Designing a minibinder against a clostridial TetR regulator

The target was a protein from Clostridia annotated as a transcriptional regulator with a Firmicutes-type TetR C-terminal domain.

Target sequence: MGKNLKFVNEKHEKNYISLINKFVSKINKDIDVVLKLISIDEVYNIAKEYIKGTTIEFKELLNDSRMTNTALFIGELAYSFLIKKFAVKSISSTRNLDTDTRNFIINLLDSYATLDKQKISCA

Starting binder, 89 residues: MSEEEEEEKLIEELNKDKKLAKFVEAVLLEAVDLLEGKGNAEKKLEENKKRLVKEFPDLSKEKLDRIFKFLDKKYDEIKKEVEEDFKKQ

Structure prediction before any mutation:
């Protein structure tokens, strides 16, 4: 029985389900985390326009003028799973995250970082 | 070497280890949450430092110390920003 990550809300979960259905053939741990992040409603309303097949046009998304500071932080964090980049260099920009969204992100990052370190018997 | 240069070098090393980087990022985000709610952020930071040692046992003592110093510095920056905001209200 694996841990189920609580989504921020029902809308977030519905957004994620919409995305995961499109990416089934390409899914891995990194892609799954990306989809969980960009499905957060504040990002998703813009990000859905930048999904082409199983590709997310991150550079165009992150330059979209409709992106709030919160959406940009989440989008850059998601992109960091696809490129080798530490995403939380500036803490000040994250102070306006609401509690539920911040807790979702904290738990997502912690789980990603530590889940495979649980004693998997094949290792 | 300046503090900025030391930080940039550590970040370059974190870029090479995605799981370590995401653990460190989670710790920093949690610190923001805790410091804005006042209270137990320092205790939780120490708990997370212990978790870092446990979850990443292959880290050298030198690298671990550099990560701790980085976390302490960032924690202090967040704390000062939060305290300044409350004093302005």

The site combined several target helices with a loop running from Lys84 to Lys89. The binder lay against it mainly through helix 2, supported by helices 1, 3 and 4. All structures and outcomes here were predicted computationally, and none was verified by experiment. Each mutant changed the binder alone and was compared with the current lead, initially the starting design.

1. Lys22→Glu made the modelled interface deteriorate sharply. The lysine had hydrogen-bonded to target Ser80 and rested against Phe81, Leu109 and Tyr112. The mutant could not be placed reliably, but a carboxylate plausibly suited these largely nonpolar surroundings poorly.

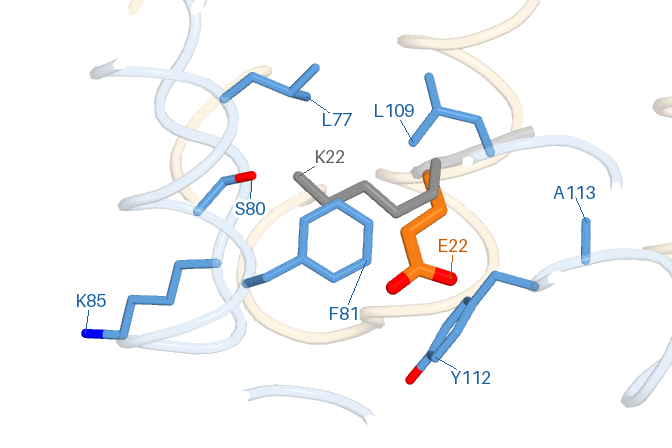
Lys22→Glu near target Ser80, Phe81, Leu109 and Tyr112, with the old side chain gray, the new one orange and target residues blue. These views use one predicted model apiece and draw its polar contacts as dashes; the text follows the consensus of the predictions, so the two can differ.

2. With Asn15→Glu + Lys18→Tyr + Glu25→Phe + Glu36→Leu, the modelled interface deteriorated greatly, and its geometry became uncertain. Binder Glu25 had hydrogen-bonded to the backbone of target Ala87, while Lys18 and Glu36 had formed salt bridges. The replacements could not reproduce that chemistry, though no single change could be blamed.

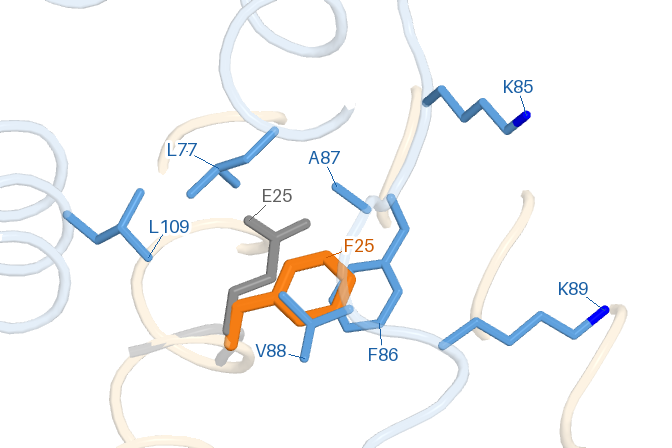
Glu25→Phe, overlaid on the earlier design's pose, beside target Phe86, Ala87 and Val88.

3. Lys18→Arg + Lys22→Leu + Glu25→Ala + Leu29→Phe also brought a large deterioration, with no dependable binding arrangement. Leucine and alanine lacked the groups that had hydrogen-bonded to target Ser80 and Ala87, a possible cause among several.

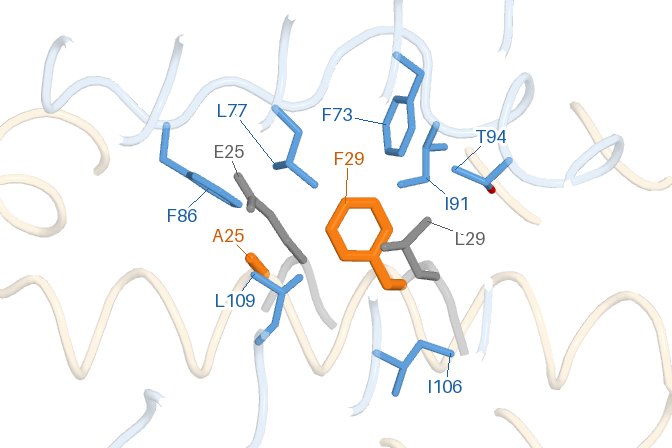
Leu29→Phe and Glu25→Ala with target Phe73, Phe86, Thr94 and Ile106.

4. After Glu7→Phe + Glu8→Ser + Val24→Tyr + Glu25→Val, the modelled interface deteriorated severely and could not be defined with confidence. Binder positions 7 and 8 had made no lasting contact, whereas 24 and 25 had both touched target Phe86. Crowding by tyrosine or loss of the glutamate's hydrogen bond might have disturbed the fit to the loop.

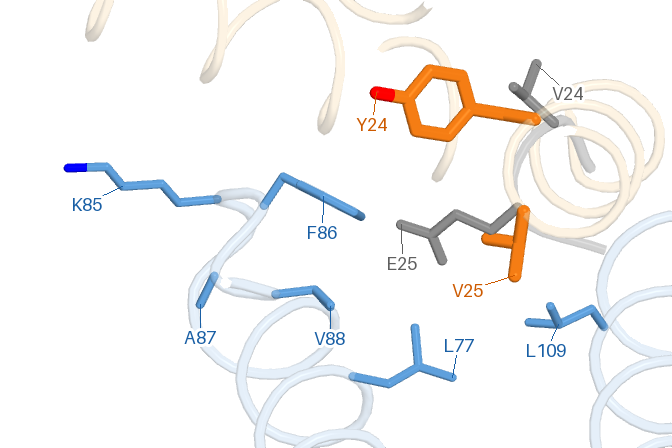
Glu25→Val and Val24→Tyr beside target Phe86, Ala87 and Val88.

5. Val82→Asn caused a steep deterioration, again leaving the binder's placement unresolved. The valine had only grazed target Arg95, so contacts did not explain the result. Asparagine, which favors helices poorly, may have unsettled binder helix 4.

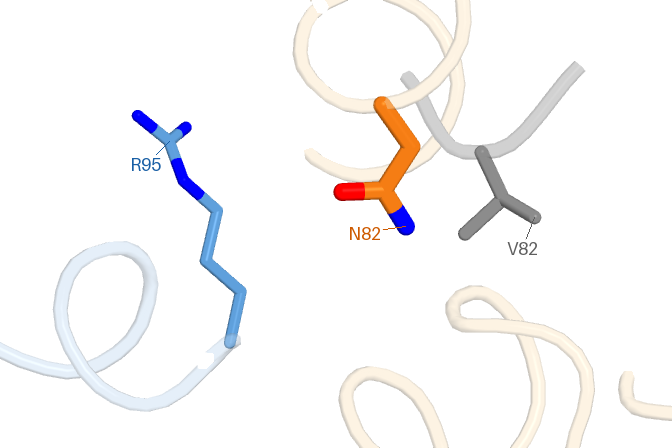
Val82→Asn near target Arg95.

6. On Lys18→Glu, the modelled interface deteriorated drastically, and no trustworthy complex emerged. The lysine had formed a salt bridge with target Asp30 and a hydrogen bond to the Phe81 backbone. Reversing its charge presumably exchanged attraction for repulsion, which this design could not absorb.

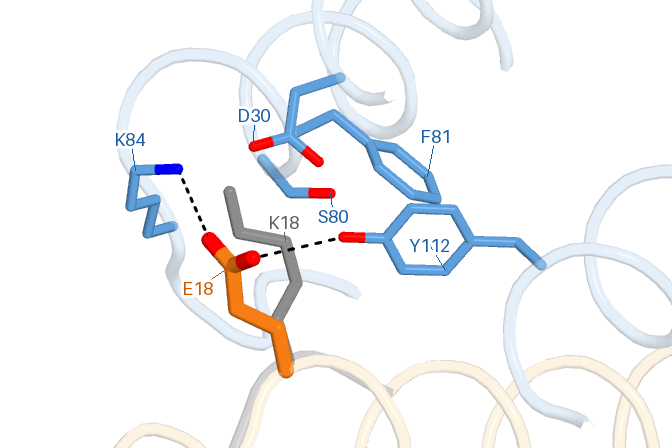
Lys18→Glu among target Asp30, Phe81 and Tyr112.

7. Asn15→Glu + Lys19→Asn improved the modelled interface, and this mutant became the current lead. Binder Lys19 had paired with target Asp116 but sat close to the like-charged Lys29. Asparagine gave up both interactions and still touched Ala113. Binder Glu15 kept the hydrogen bond to the target Phe86 backbone and also packed against that residue. Relief of repulsion and a closer fit to the loop were both plausible contributions.

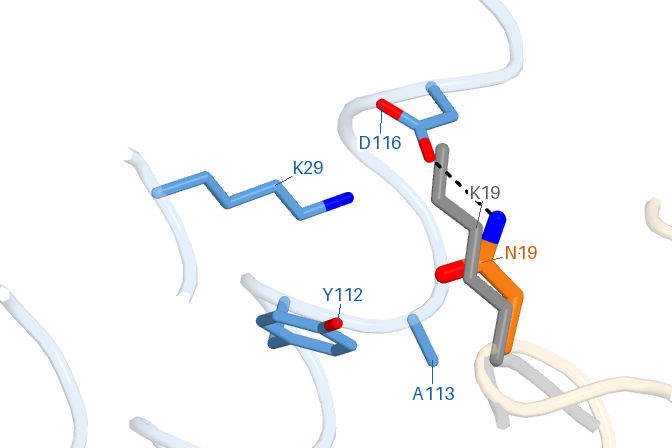
Lys19→Asn with target Lys29, Tyr112, Ala113 and Asp116.

8. Lys18→Glu + Ala21→Leu left the modelled interface essentially unchanged and was not kept. Binder Glu18 lay near the like-charged target Asp30 but hydrogen-bonded to Tyr112, while Leu21 packed against target Phe86, which alanine had scarcely reached. The leucine, or the changes inherited from mutant 7, may have offset the charge reversal that was so costly in mutant 6.

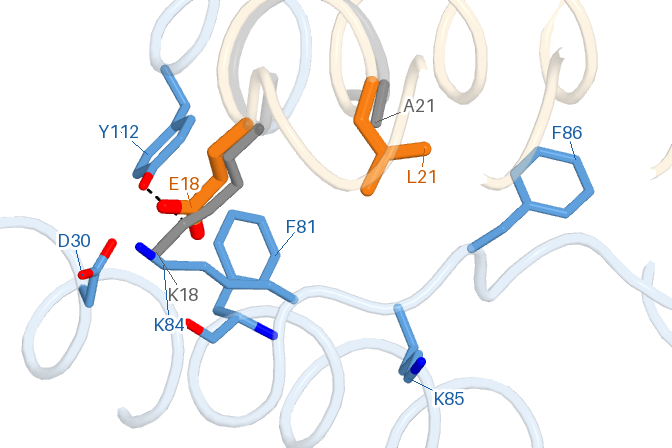
Lys18→Glu and Ala21→Leu near target Asp30, Lys84, Phe86 and Tyr112.

9. With Leu28→Val, the modelled interface held steady, and the current lead stayed. The shorter side chain lost target Phe86 but kept Val88, while binder Ile11 and Lys74 gained contacts with target Lys89. These adjustments apparently compensated for the smaller hydrophobic group.

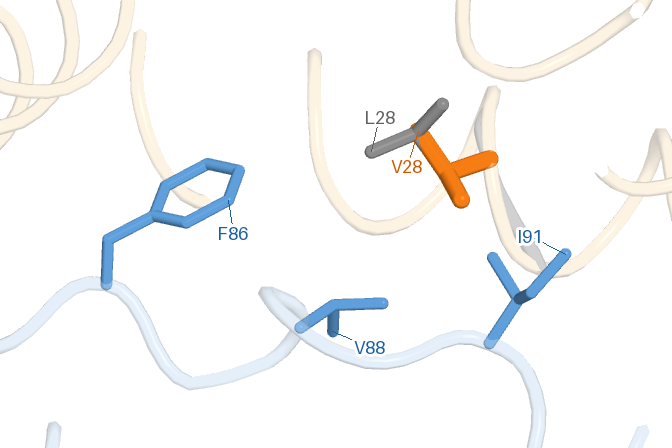
Leu28→Val beside target Phe86, Val88 and Ile91.

10. Glu15→Asp + Phe23→Tyr + Glu25→Tyr + Ile78→Leu produced a major deterioration, without a credible docked structure. The binder residues replaced had touched the target's loop, Ala113, Thr114 and Ile91. Every mutant replacing Glu25 had now fared very badly, which suggested that it mattered, although it was never changed alone.

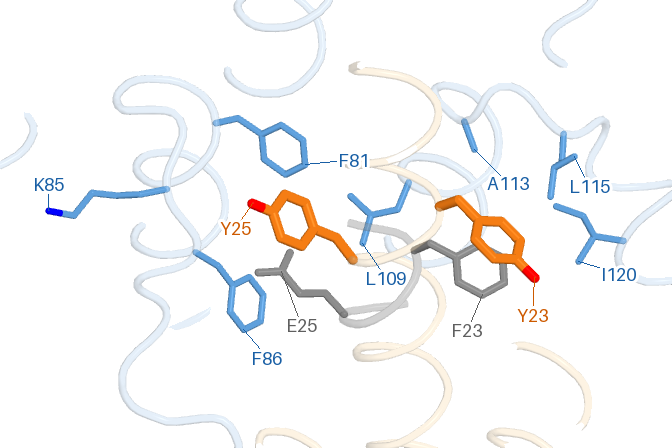
Glu25→Tyr and Phe23→Tyr with target Phe81, Phe86, Leu109 and Ala113.

11. Following Gly37→Asn, the modelled interface improved, and the change was carried forward. Glycine had made no stable contact, whereas asparagine brushed target Thr99 and Arg102. Binder Leu28 also regained contact with target Ile91, though some contacts elsewhere disappeared. A small polar group may have suited this polar edge, but such light contact explained the gain only partly.

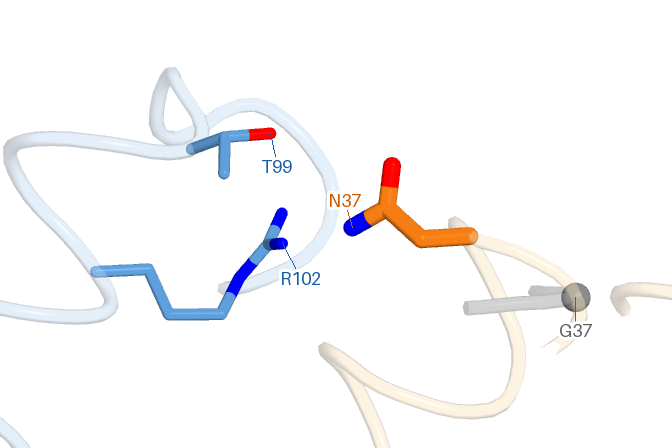
Gly37→Asn near target Thr99 and Arg102.

12. Glu15→Thr + Leu29→Phe + Glu55→Tyr + Ser60→Asp made the modelled interface deteriorate. Binder Phe29 reached beyond the leucine's partners, target Thr94 and Ile106, to Phe73, Ile91, Ile105 and Leu109. However, binder Thr15 and Lys22 no longer hydrogen-bonded to the backbone of the target loop. The extra hydrophobic contact perhaps failed to repay those losses.

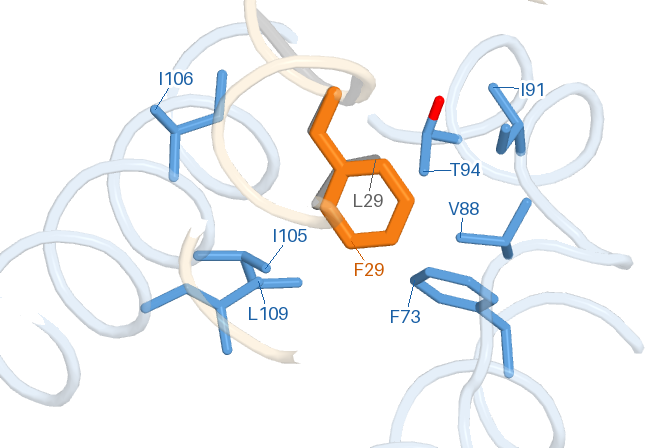
Leu29→Phe among target Phe73, Ile91, Thr94, Ile105, Ile106 and Leu109.

13. Phe86→Arg, in the binder's helix 4, made no appreciable difference to the modelled interface and was not retained. Neither side chain engaged the target consistently, which probably explained why such different chemistry was tolerated.

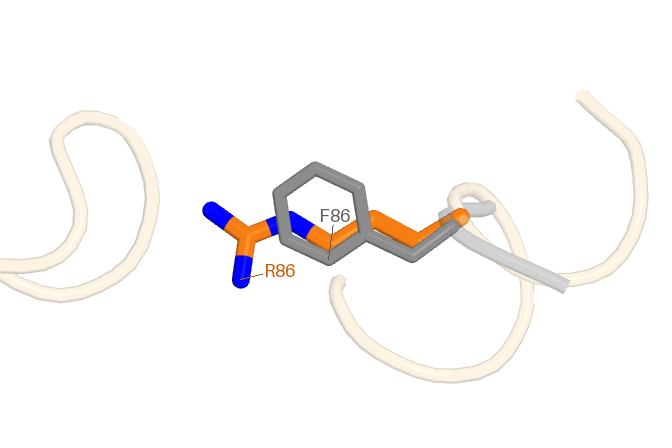
Binder Phe86→Arg, with no target residue close enough to be drawn.

14. With Glu15→Gln + Asn19→Lys + Lys22→Asn + Glu55→Ala, the modelled interface deteriorated markedly. In the current lead, binder Asn19 hydrogen-bonded to target Lys29, and restoring lysine brought back the repulsion along with the Asp116 salt bridge. Binder positions 15, 18 and 22 also lost their hydrogen bonds to the target, and Ala55 lost contact with target Thr114. The damage may have been cumulative.

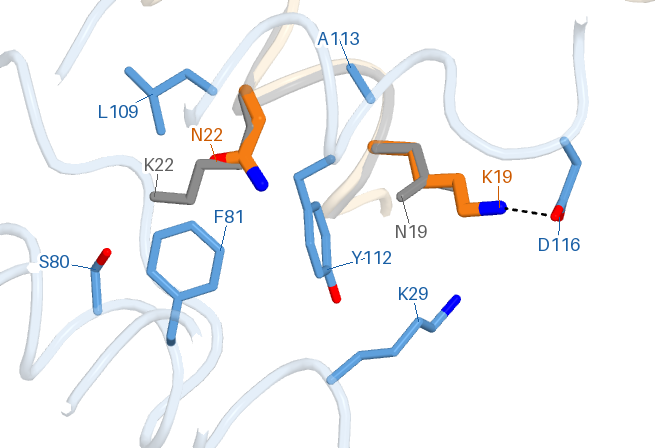
Lys22→Asn and Asn19→Lys with target Lys29, Ser80, Phe81 and Asp116.

15. Lys18→Met + Ala21→Met + Glu30→Ser + Asp33→Glu improved the modelled interface and became the current lead. Binder Met18 gave up the salt bridge to target Asp30 and packed against Phe81, Lys84 and Tyr112, while Met21 covered target Lys84, Lys85 and Phe86. Flexible, nonpolar methionines plausibly suited these aromatic rings and lysine stems. Binder Glu33 kept the salt bridge to target Arg102 and reached Thr99 and Asn103, whereas Ser30 largely withdrew from target Ile106. Binder Glu15 also paired with target Lys85. The credit belonged to the combination.

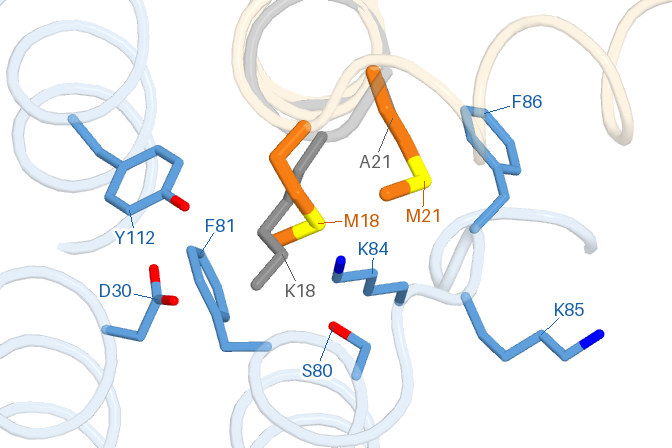
Lys18→Met and Ala21→Met with target Phe81, Lys84, Lys85, Phe86 and Tyr112.

16. Glu33→Asp + Lys63→Met left the modelled interface much as it was, so the current lead stood. Aspartate lost target Thr99 and Asn103 but preserved the Arg102 salt bridge, and binder position 63 stayed clear of the target. Charge seemed more important than reach at position 33.

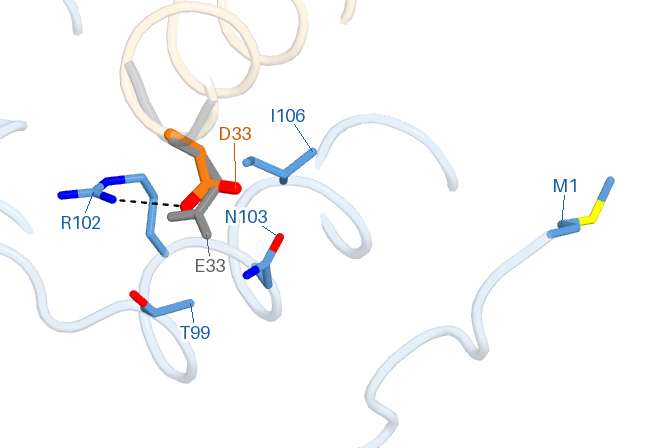
Glu33→Asp near target Thr99, Arg102 and Asn103.

17. Glu33→Val led to a large deterioration of the modelled interface. Valine touched target Arg102 and Ile106 but could not form a salt bridge. Binder Glu36 paired with that arginine instead, evidently without making up the loss. This single change supported the need for an acid at position 33, though valine's weaker helix preference may have contributed.

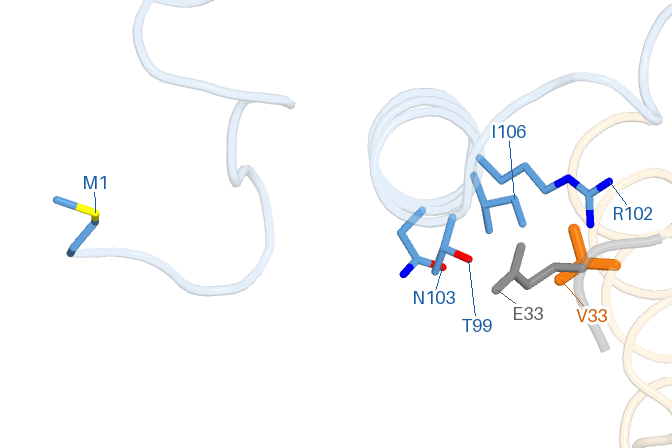
Glu33→Val near target Thr99, Arg102, Asn103 and Ile106.

18. After Lys22→Ala, the modelled interface was about the same, and the change was not adopted. Alanine still touched target Leu109 and Tyr112 but lost Phe81 and the hydrogen bonds to Ser80 and the Lys85 backbone. The lysine was therefore dispensable in this design. Mutant 1 may have suffered from the added negative charge, or from a less forgiving starting interface.

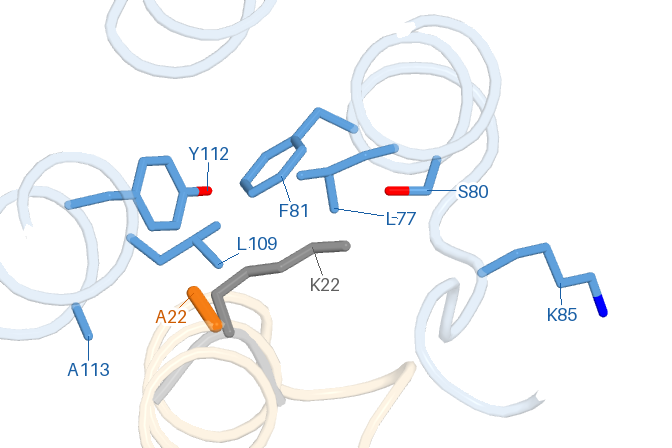
Lys22→Ala with target Ser80, Phe81, Lys85, Leu109 and Tyr112.

19. With Glu33→Phe + Glu55→Arg, the modelled interface deteriorated heavily. Binder Phe33 packed against target Thr94, Leu97, Arg102 and Ile106 but gave up the salt bridge. Binder Arg55 paired with target Asp110 while losing Lys117. Removal of the acid at position 33 was a likely cause, given mutant 17, although the arginine's share was unknown.

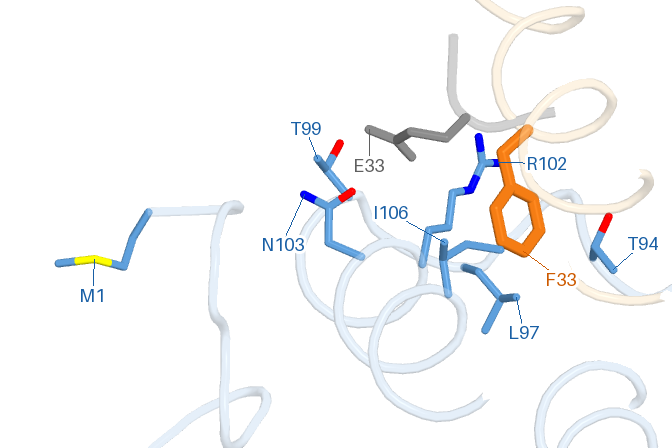
Glu33→Phe among target Thr94, Leu97, Arg102 and Ile106.

The best design overall was mutant 15, which carried Asn15→Glu + Lys18→Met + Lys19→Asn + Ala21→Met + Glu30→Ser + Asp33→Glu + Gly37→Asn. Its modelled interface was greatly improved over the start and was predicted with confidence.

Final sequence: MSEEEEEEKLIEELEKDMNLMKFVEAVLLSAVELLENKGNAEKKLEENKKRLVKEFPDLSKEKLDRIFKFLDKKYDEIKKEVEEDFKKQ

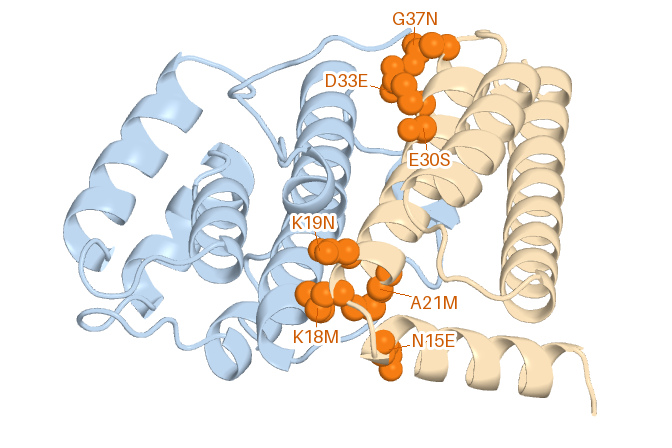
The final complex, with the target pale blue, the binder pale orange and side chains that differ from the start as orange spheres.

The predictions favored a binder that wrapped the target's loop around Phe86 with nonpolar side chains at positions 11, 14, 21, 24 and 70, and hydrogen-bonded to its backbone through Glu15 and Glu25. Binder Leu28, Leu29 and Val32 covered the neighboring surface formed by target Val88, Ile91, Thr94 and Ile106. Methionines at 18 and 21 and a neutral asparagine at 19 belonged to favorable combinations, though their separate effects were unresolved.

The clearest predicted preferences were an acid at binder position 33, facing target Arg102, and asparagine over glycine at 37, which in the final design hydrogen-bonded to target Thr99. Binder Glu36, Glu81 and Asp85 met target Arg95, and binder Arg51 paired with target Asp110. Binder positions 22 and 28 tolerated smaller side chains. The predictions argued against a hydrophobic residue at 33 and, in the starting design, against glutamate at 18 or 22 and asparagine at 82. More tentatively, they discouraged replacing Glu25 or placing lysine at 19, beside target Lys29.